# Designing an antibody Fv against the J domain of cwf23

The target is the J domain of the Schizosaccharomyces pombe pre-mRNA-splicing factor cwf23: DYYELLGINEDAQDQEIHRAWRKTSLKYHPDKNPNDPKAAEKFHMLQLAYNALIDVQLRKAYDSER

The starting antibody Fv is: VH: QVQLQESGPGLVKPSQTLSLTCSFSGFSLTSDDVEVGWIRQPSGKGLEWLAHITVDDFTLYNPSLKSRLTISKDTSKNQVSLKITSVTAADTAVYFCAHSDLRIQGTDYWGQGTLVTVSS VL: DIQMTQSTSSLSASVGDRVTITCRASQSVYRFLNWYQQKPGKAVKLLIYYTSNLHSGVPSRFSGSGSGTDYTLTISSLQQEDFATYFCQQVPRNPATFGQGTKLEIK

Predicted complex (target, then binder):
Amino acid sequence: DYYELLGINEDAQDQEIHRAWRKTSLKYHPDKNPNDPKAAEKFHMLQLAYNALIDVQLRKAYDSER
Amino acid sequence: QVQLQESGPGLVKPSQTLSLTCSFSGFSLTSDDVEVGWIRQPSGKGLEWLAHITVDDFTLYNPSLKSRLTISKDTSKNQVSLKITSVTAADTAVYFCAHSDLRIQGTDYWGQGTLVTVSS
Amino acid sequence: DIQMTQSTSSLSASVGDRVTITCRASQSVYRFLNWYQQKPGKAVKLLIYYTSNLHSGVPSRFSGSGSGTDYTLTISSLQQEDFATYFCQQVPRNPATFGQGTKLEIK
């Protein structure tokens, strides 16, 4: 669940989505976590969540399928 | 109330390491919504973001410069530092220290900048 | 890197004029677009964040708009103190890139 992954409410607006993504993705950024497959996977999953929720049409599709 | 001040060497010779220090007041690096970082501006040109650091020492670097940049902090002194290795004339610029706030996603307070010239 | 283009590098205008400065991103920045004001010898000042929100202390004659790749900063009635260079910045992608600036000069 992308909302759970970012730690945000399902009603979150774009600015909160971006703020949450920035904070969580910095923790797992490759610069801080070299050669760490778990961090790389988490960083990728956070990017997928961000991309899906920040675009109006993609978010509507995601919310429909949940 | 928020103030940031850059301190730097003024003149650096090519191939040397450029060291910059930012001293700040009116805030502390205690919130995970705050980032302190560095932006530079070559004469008559645009702004280039370089790096920032958070309270938990999470760092982010401009990828094109990453191999030459190191950002660090000294919380007890309210200071953030930047090192740039192997400098060339292309590194001549005014260097700004800046405060960013993730709640607005903006760089809301800047220092006045310090000029660094790389010249033989 | 996302390239930010301010198509006009310099504008001449008079006090009282309506001025519009444009900024185009090479890909969508989802309205995470900021505007800054720079004057010689002074600290850079955040004017607008997230396309249209005025930062604290910024006069209401400043406004911002846009979406996707195209954004504008508007000064509704230019004042003497508004002669400066204006930069846009995108936030979503590392590095957070700036436009090259638009210098607003007195006519």

Binder residues are marked HC (heavy chain) or LC (light chain) and numbered sequentially along each chain. The site is mostly helical. The heavy chain faces the target's basic R19, R22, K23 and K27 and its hydrophobic L26, while the light chain meets target D14, Q15, H18, I54 and D55.

All structures and binding effects here are computed rather than measured, so they may be mistaken. Each variant is compared with the baseline, the best design so far.

## 1. LC position 30

LC Y30 rests against target I54 and D55. What does Y to M at position 30 do?

Prediction: The modelled interaction gets much weaker, and no reliable complex emerges. A flexible methionine probably cannot replace the broad tyrosine ring here. The starting design remains the baseline.

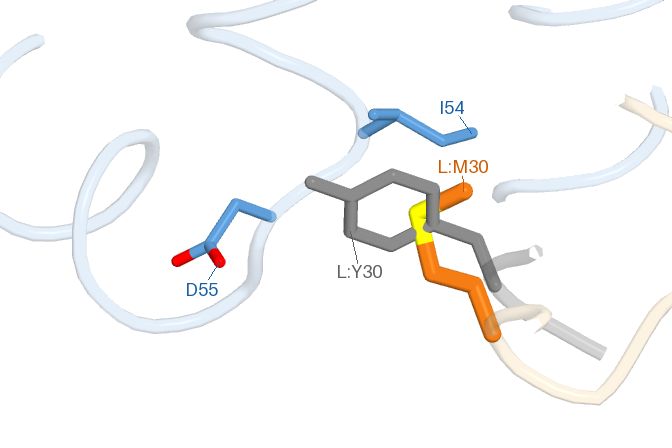
LC Y to M at position 30, with the old side chain gray, the new one orange, and target I54 and D55 blue. The close-ups each come from a single predicted structure, whose polar contacts are dashed; the discussion ignores those that don't recur across predictions.

## 2. HC position 103

HC R103 lies against target R19. What follows from R to Y at position 103?

Prediction: The replacement is expected to hurt and is dropped. Tyrosine still meets target R19, but LC V91 loses its packing with target H18, suggesting that the ring disturbs the fit nearby.

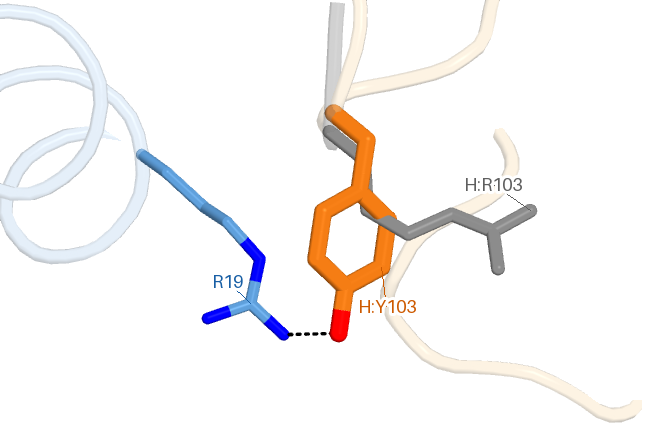
HC R to Y at position 103, beside target R19.

## 3. HC positions 54 and 58

HC T54 grazes target L26, and HC F58 covers target L26 and K27. How does T to Y at position 54 fare with F to Q at position 58?

Prediction: Predicted binding is reduced, so neither is kept. The tyrosine packs against target L26, while the glutamine only brushes the surface. HC L102 and R103 lose their packing with target K23 and R19, respectively, and the HC Q105 hydrogen bond moves from the backbone of target Q15 to target H18. Either replacement could be shifting that loop.

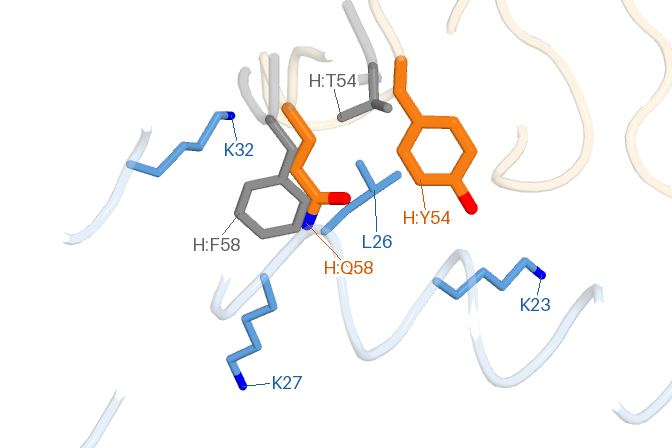
HC T to Y at position 54 and F to Q at position 58, with target K23, L26, K27 and K32.

## 4. HC position 32

HC D32 packs against target K23 and forms a salt bridge with it. What happens with D to K at position 32?

Prediction: This variant is less likely to bind, by the model, and is set aside. The lysine hardly reaches target K23. Trading a salt bridge for like charges probably outweighs a new hydrogen bond from LC R93 to target N51.

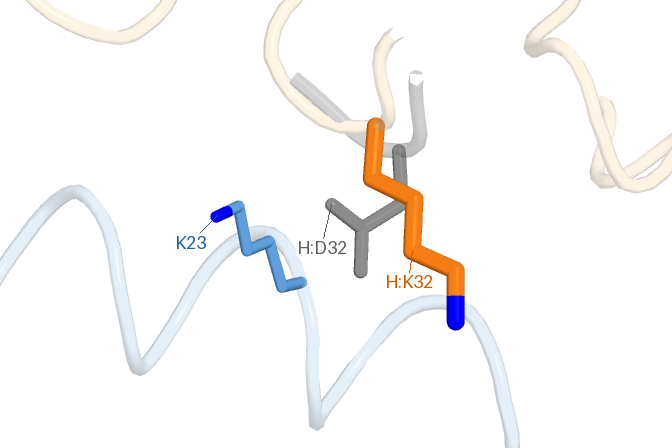
HC D to K at position 32, near target K23.

## 5. HC position 58

The HC F58 ring sits on target L26 and K27. What is the effect of F to G at position 58?

Prediction: Predicted binding is essentially unchanged, and the baseline stays. Glycine only skims target L26 and K32. The backbone hydrogen bond to target K32 passes from HC D57 to HC D56, and HC K66 stops packing against target D31. The phenyl ring appears dispensable, perhaps because the loop adjusts.

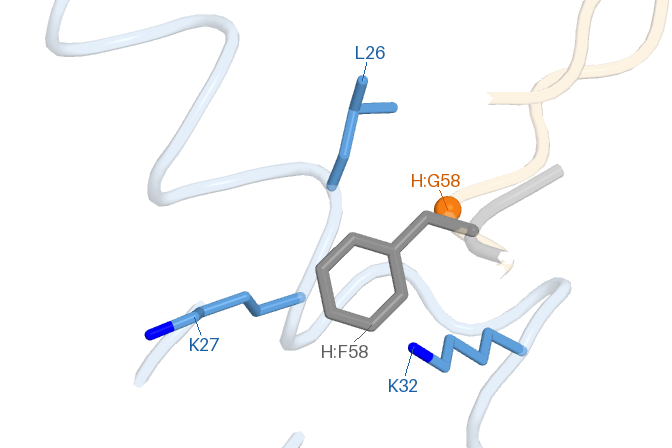
HC F to G at position 58, with target L26, K27 and K32.

## 6. HC position 103 and LC position 30

HC R103 contacts target R19, and LC Y30 contacts target I54 and D55. What comes of HC R to E at position 103 with LC Y to S at position 30?

Prediction: The pair is predicted to impair binding severely and is discarded. There is no dependable structure to inspect. Losing the tyrosine could suffice, as variant 1 suggests, so the glutamate's own effect is unknown.

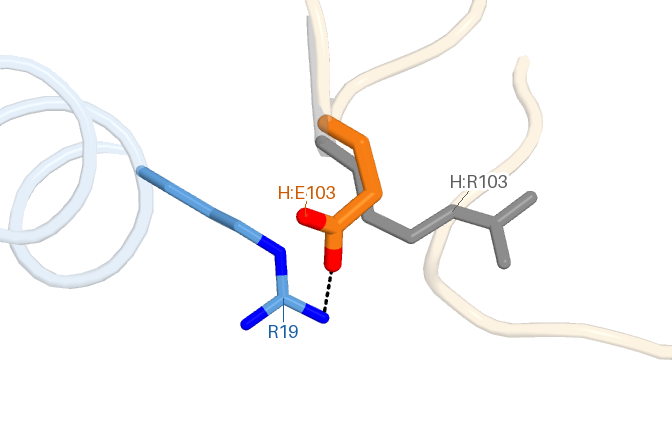
HC R to E at position 103, beside target R19.

## 7. HC positions 58 and 103

HC F58 leans on target L26 and K27, and HC R103 on target R19. What about F to Y at position 58 with R to K at position 103?

Prediction: Predicted binding is improved, and both replacements enter the baseline. Tyrosine preserves the ring's contacts, lysine lightly touches target Q15 and R19, and HC Q105 gains a hydrogen bond to target H18. The slimmer lysine may let its loop settle, but neither replacement is tested alone.

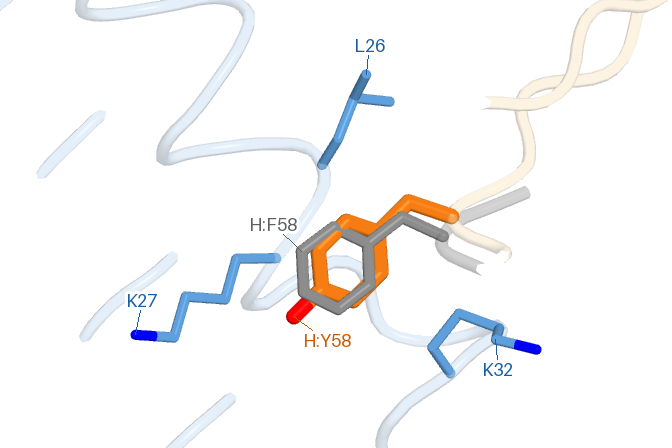
HC F to Y at position 58, with target L26, K27 and K32.

## 8. LC position 32

LC F32 nestles among target D14, Q15, H18 and I54. How does F to K at position 32 turn out?

Prediction: The variant is far less likely to bind, by the model, and is dropped. It cannot be placed on the target with confidence. Although lysine could in principle pair with target D14, this spot seems to need a flat, nonpolar surface.

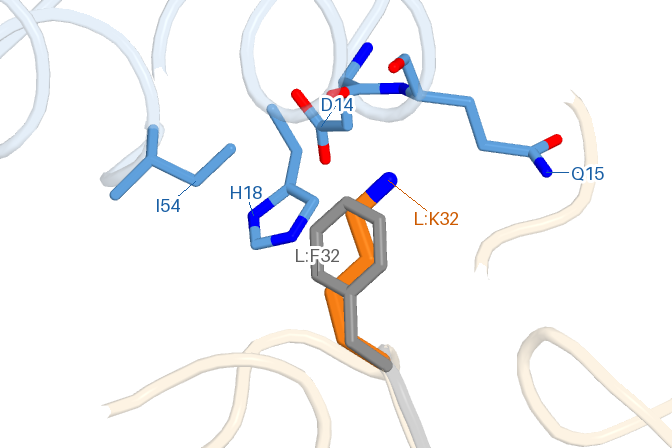
LC F to K at position 32, laid onto the baseline's pose, with target D14, Q15, H18 and I54.

## 9. HC position 105 and LC position 94

HC Q105 packs against target H18 and hydrogen bonds to it, while LC N94 has no lasting target contact. What do HC Q to S at position 105 and LC N to P at position 94 do together?

Prediction: The modelled interaction gets stronger, making this the baseline. Serine keeps the hydrogen bond, and proline meets target W21. LC Y50 gains packing with target D14, and LC P92 gains a backbone hydrogen bond to target Y50. Proline often sits well against aromatic rings and may stiffen its loop, though the credit belongs to the pair.

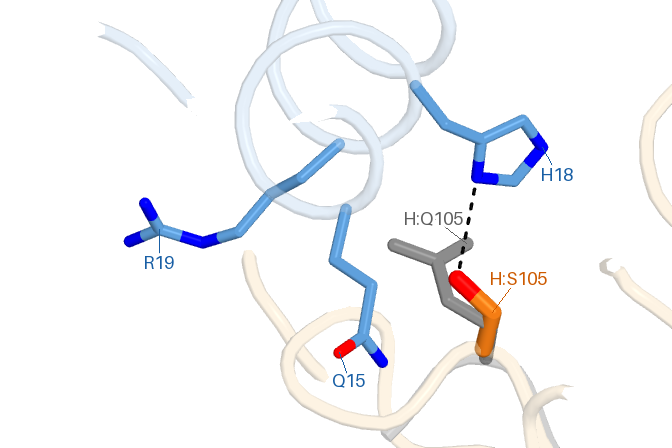
HC Q to S at position 105, with target Q15, H18 and R19.

## 10. HC positions 58 and 61

HC Y58 covers target L26 and K27, and HC Y61 just reaches target D31. What results from Y to V at position 58 with Y to R at position 61?

Prediction: Together they are expected to hurt, and the baseline stands. Valine contacts target L26 but not K27, arginine forms a salt bridge with target D31, and HC L60 gains contact with target H29. Since glycine is tolerated at HC position 58 in variant 5, these contacts do not readily explain the decline.

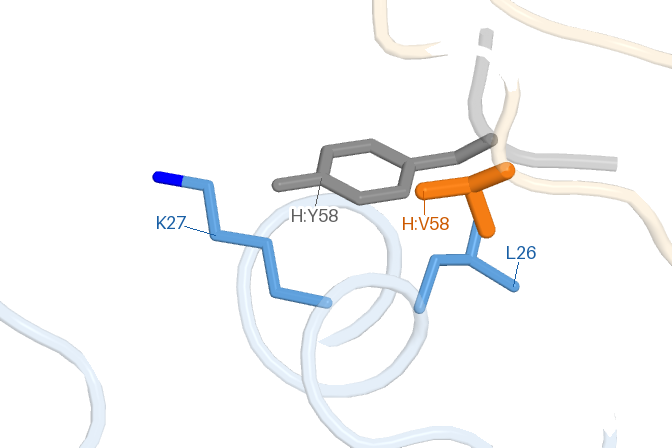
HC Y to V at position 58, with target L26 and K27.

## 11. HC positions 32 and 105

HC D32 makes a salt bridge with target K23, and HC S105 a hydrogen bond with target H18. How does D to Y at position 32 fare with S to N at position 105?

Prediction: Predicted binding is sharply reduced, and neither is kept. No trustworthy complex emerges. Losing the acid probably contributes, as in variant 4, and asparagine may also have an unsuitable reach for target H18.

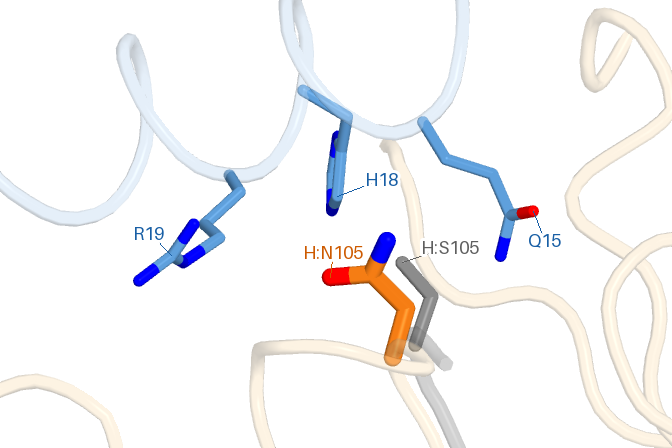
HC S to N at position 105, with target Q15, H18 and R19.

## 12. HC positions 60 and 103

HC L60 rests on target L26, and HC K103 brushes target Q15 and R19. What follows from L to D at position 60 with K to P at position 103?

Prediction: The pair is expected to hurt greatly and is discarded. The binder's placement becomes uncertain. A charge beside hydrophobic target L26, a proline distorting its loop, or both could be responsible.

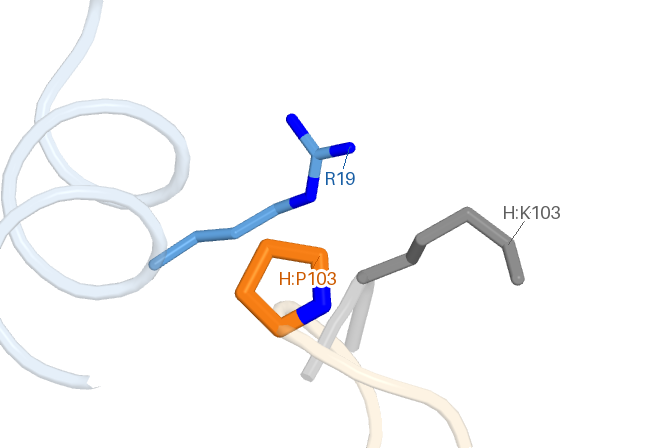
HC K to P at position 103, laid onto the baseline's pose, with target R19.

## 13. HC position 34

HC V34 makes no consistent contact with the target. What does V to S at position 34 do?

Prediction: The modelled interaction stays about the same, and valine is retained. Serine also lacks a steady contact, which probably explains the tolerance, although HC L60 gains packing with target H29.

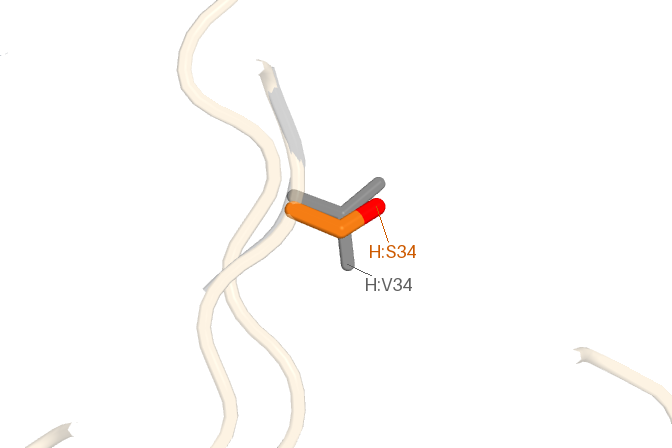
HC V to S at position 34, with no target residue close enough to draw.

## 14. HC position 102 and LC position 32

HC L102 lies along target R22 and K23, and LC F32 contacts target D14, Q15, H18 and I54. What happens with HC L to Q at position 102 and LC F to Y at position 32?

Prediction: This combination is predicted to impair binding heavily and is dropped. No convincing bound arrangement is found. Both replacements add polarity: glutamine may suit the target's aliphatic side-chain stems poorly, or the added hydroxyl may not fit. Their effects cannot be separated.

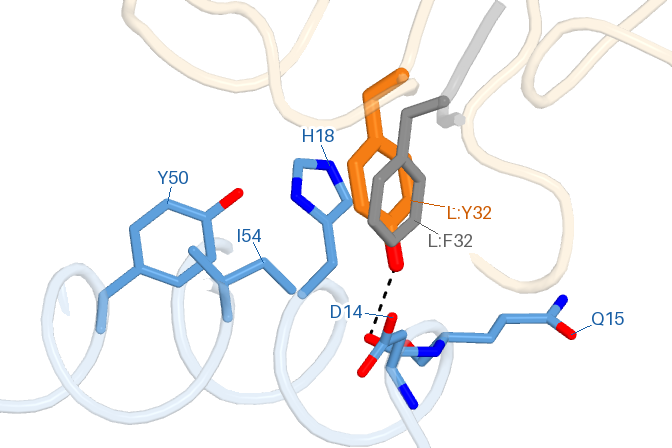
LC F to Y at position 32, with target D14, Q15, H18, Y50 and I54.

## 15. LC position 92

LC P92 makes a backbone hydrogen bond to target Y50. What is the effect of P to A at position 92?

Prediction: The replacement is expected to help and joins the baseline. Alanine keeps that bond. LC V91 gains a backbone hydrogen bond to target H18 and LC R93 packs against target Y50, while LC Y50 loses its packing with target D14. Releasing proline's constraint plausibly lets the loop fit more closely.

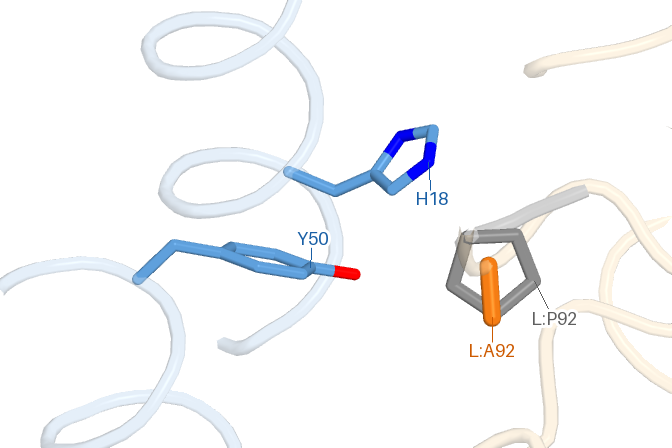
LC P to A at position 92, with target H18 and Y50.

## The resulting design

Variant 15 is the best overall, carrying HC Y58, K103 and S105 with LC A92 and P94. Its interface is modelled with confidence, and predicted binding is greatly improved over the start.

Its sequence is: VH: QVQLQESGPGLVKPSQTLSLTCSFSGFSLTSDDVEVGWIRQPSGKGLEWLAHITVDDYTLYNPSLKSRLTISKDTSKNQVSLKITSVTAADTAVYFCAHSDLKISGTDYWGQGTLVTVSS VL: DIQMTQSTSSLSASVGDRVTITCRASQSVYRFLNWYQQKPGKAVKLLIYYTSNLHSGVPSRFSGSGSGTDYTLTISSLQQEDFATYFCQQVARPPATFGQGTKLEIK

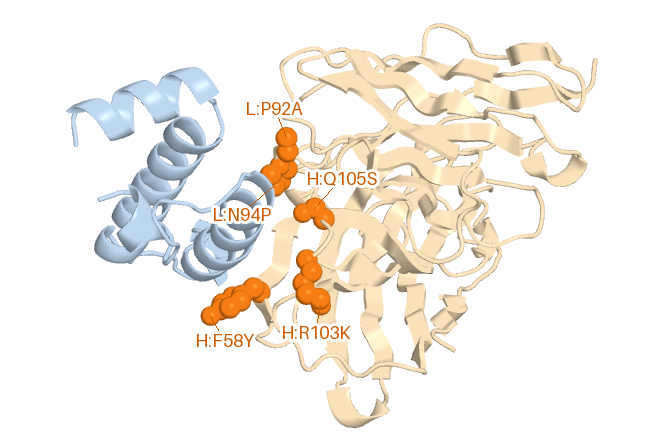
The whole final complex, with the target pale blue, the binder pale orange, and side chains that differ from the start as orange spheres.

## What this target wants from a binder

The predictions favor aromatic packing from the light chain: LC Y30 against target I54 and D55, and LC F32 among target D14, Q15, H18 and I54. They also favor alanine over proline at LC position 92, in a loop whose backbone hydrogen bonds to target H18 and Y50.

The target's basic stretch appears to suit acids and nonpolar packing. HC D32 pairs with target K23, while HC D33 and E35, never varied, form salt bridges with target R19 and R22, respectively. HC L102 covers target R22 and K23, and HC L60 covers target L26, though neither leucine is tested alone.

Other preferences rest on paired replacements: a small hydrogen-bonding HC S105 at target H18 together with LC P94 on target W21, and HC Y58 together with HC K103. HC position 34 tolerates serine, and HC position 58 tolerates glycine in place of phenylalanine.

The predictions argue against removing the rings at LC positions 30 and 32, reversing the charge at HC position 32, or placing tyrosine at HC position 103. Less certainly, they discourage making HC L60, HC L102 or LC F32 more polar.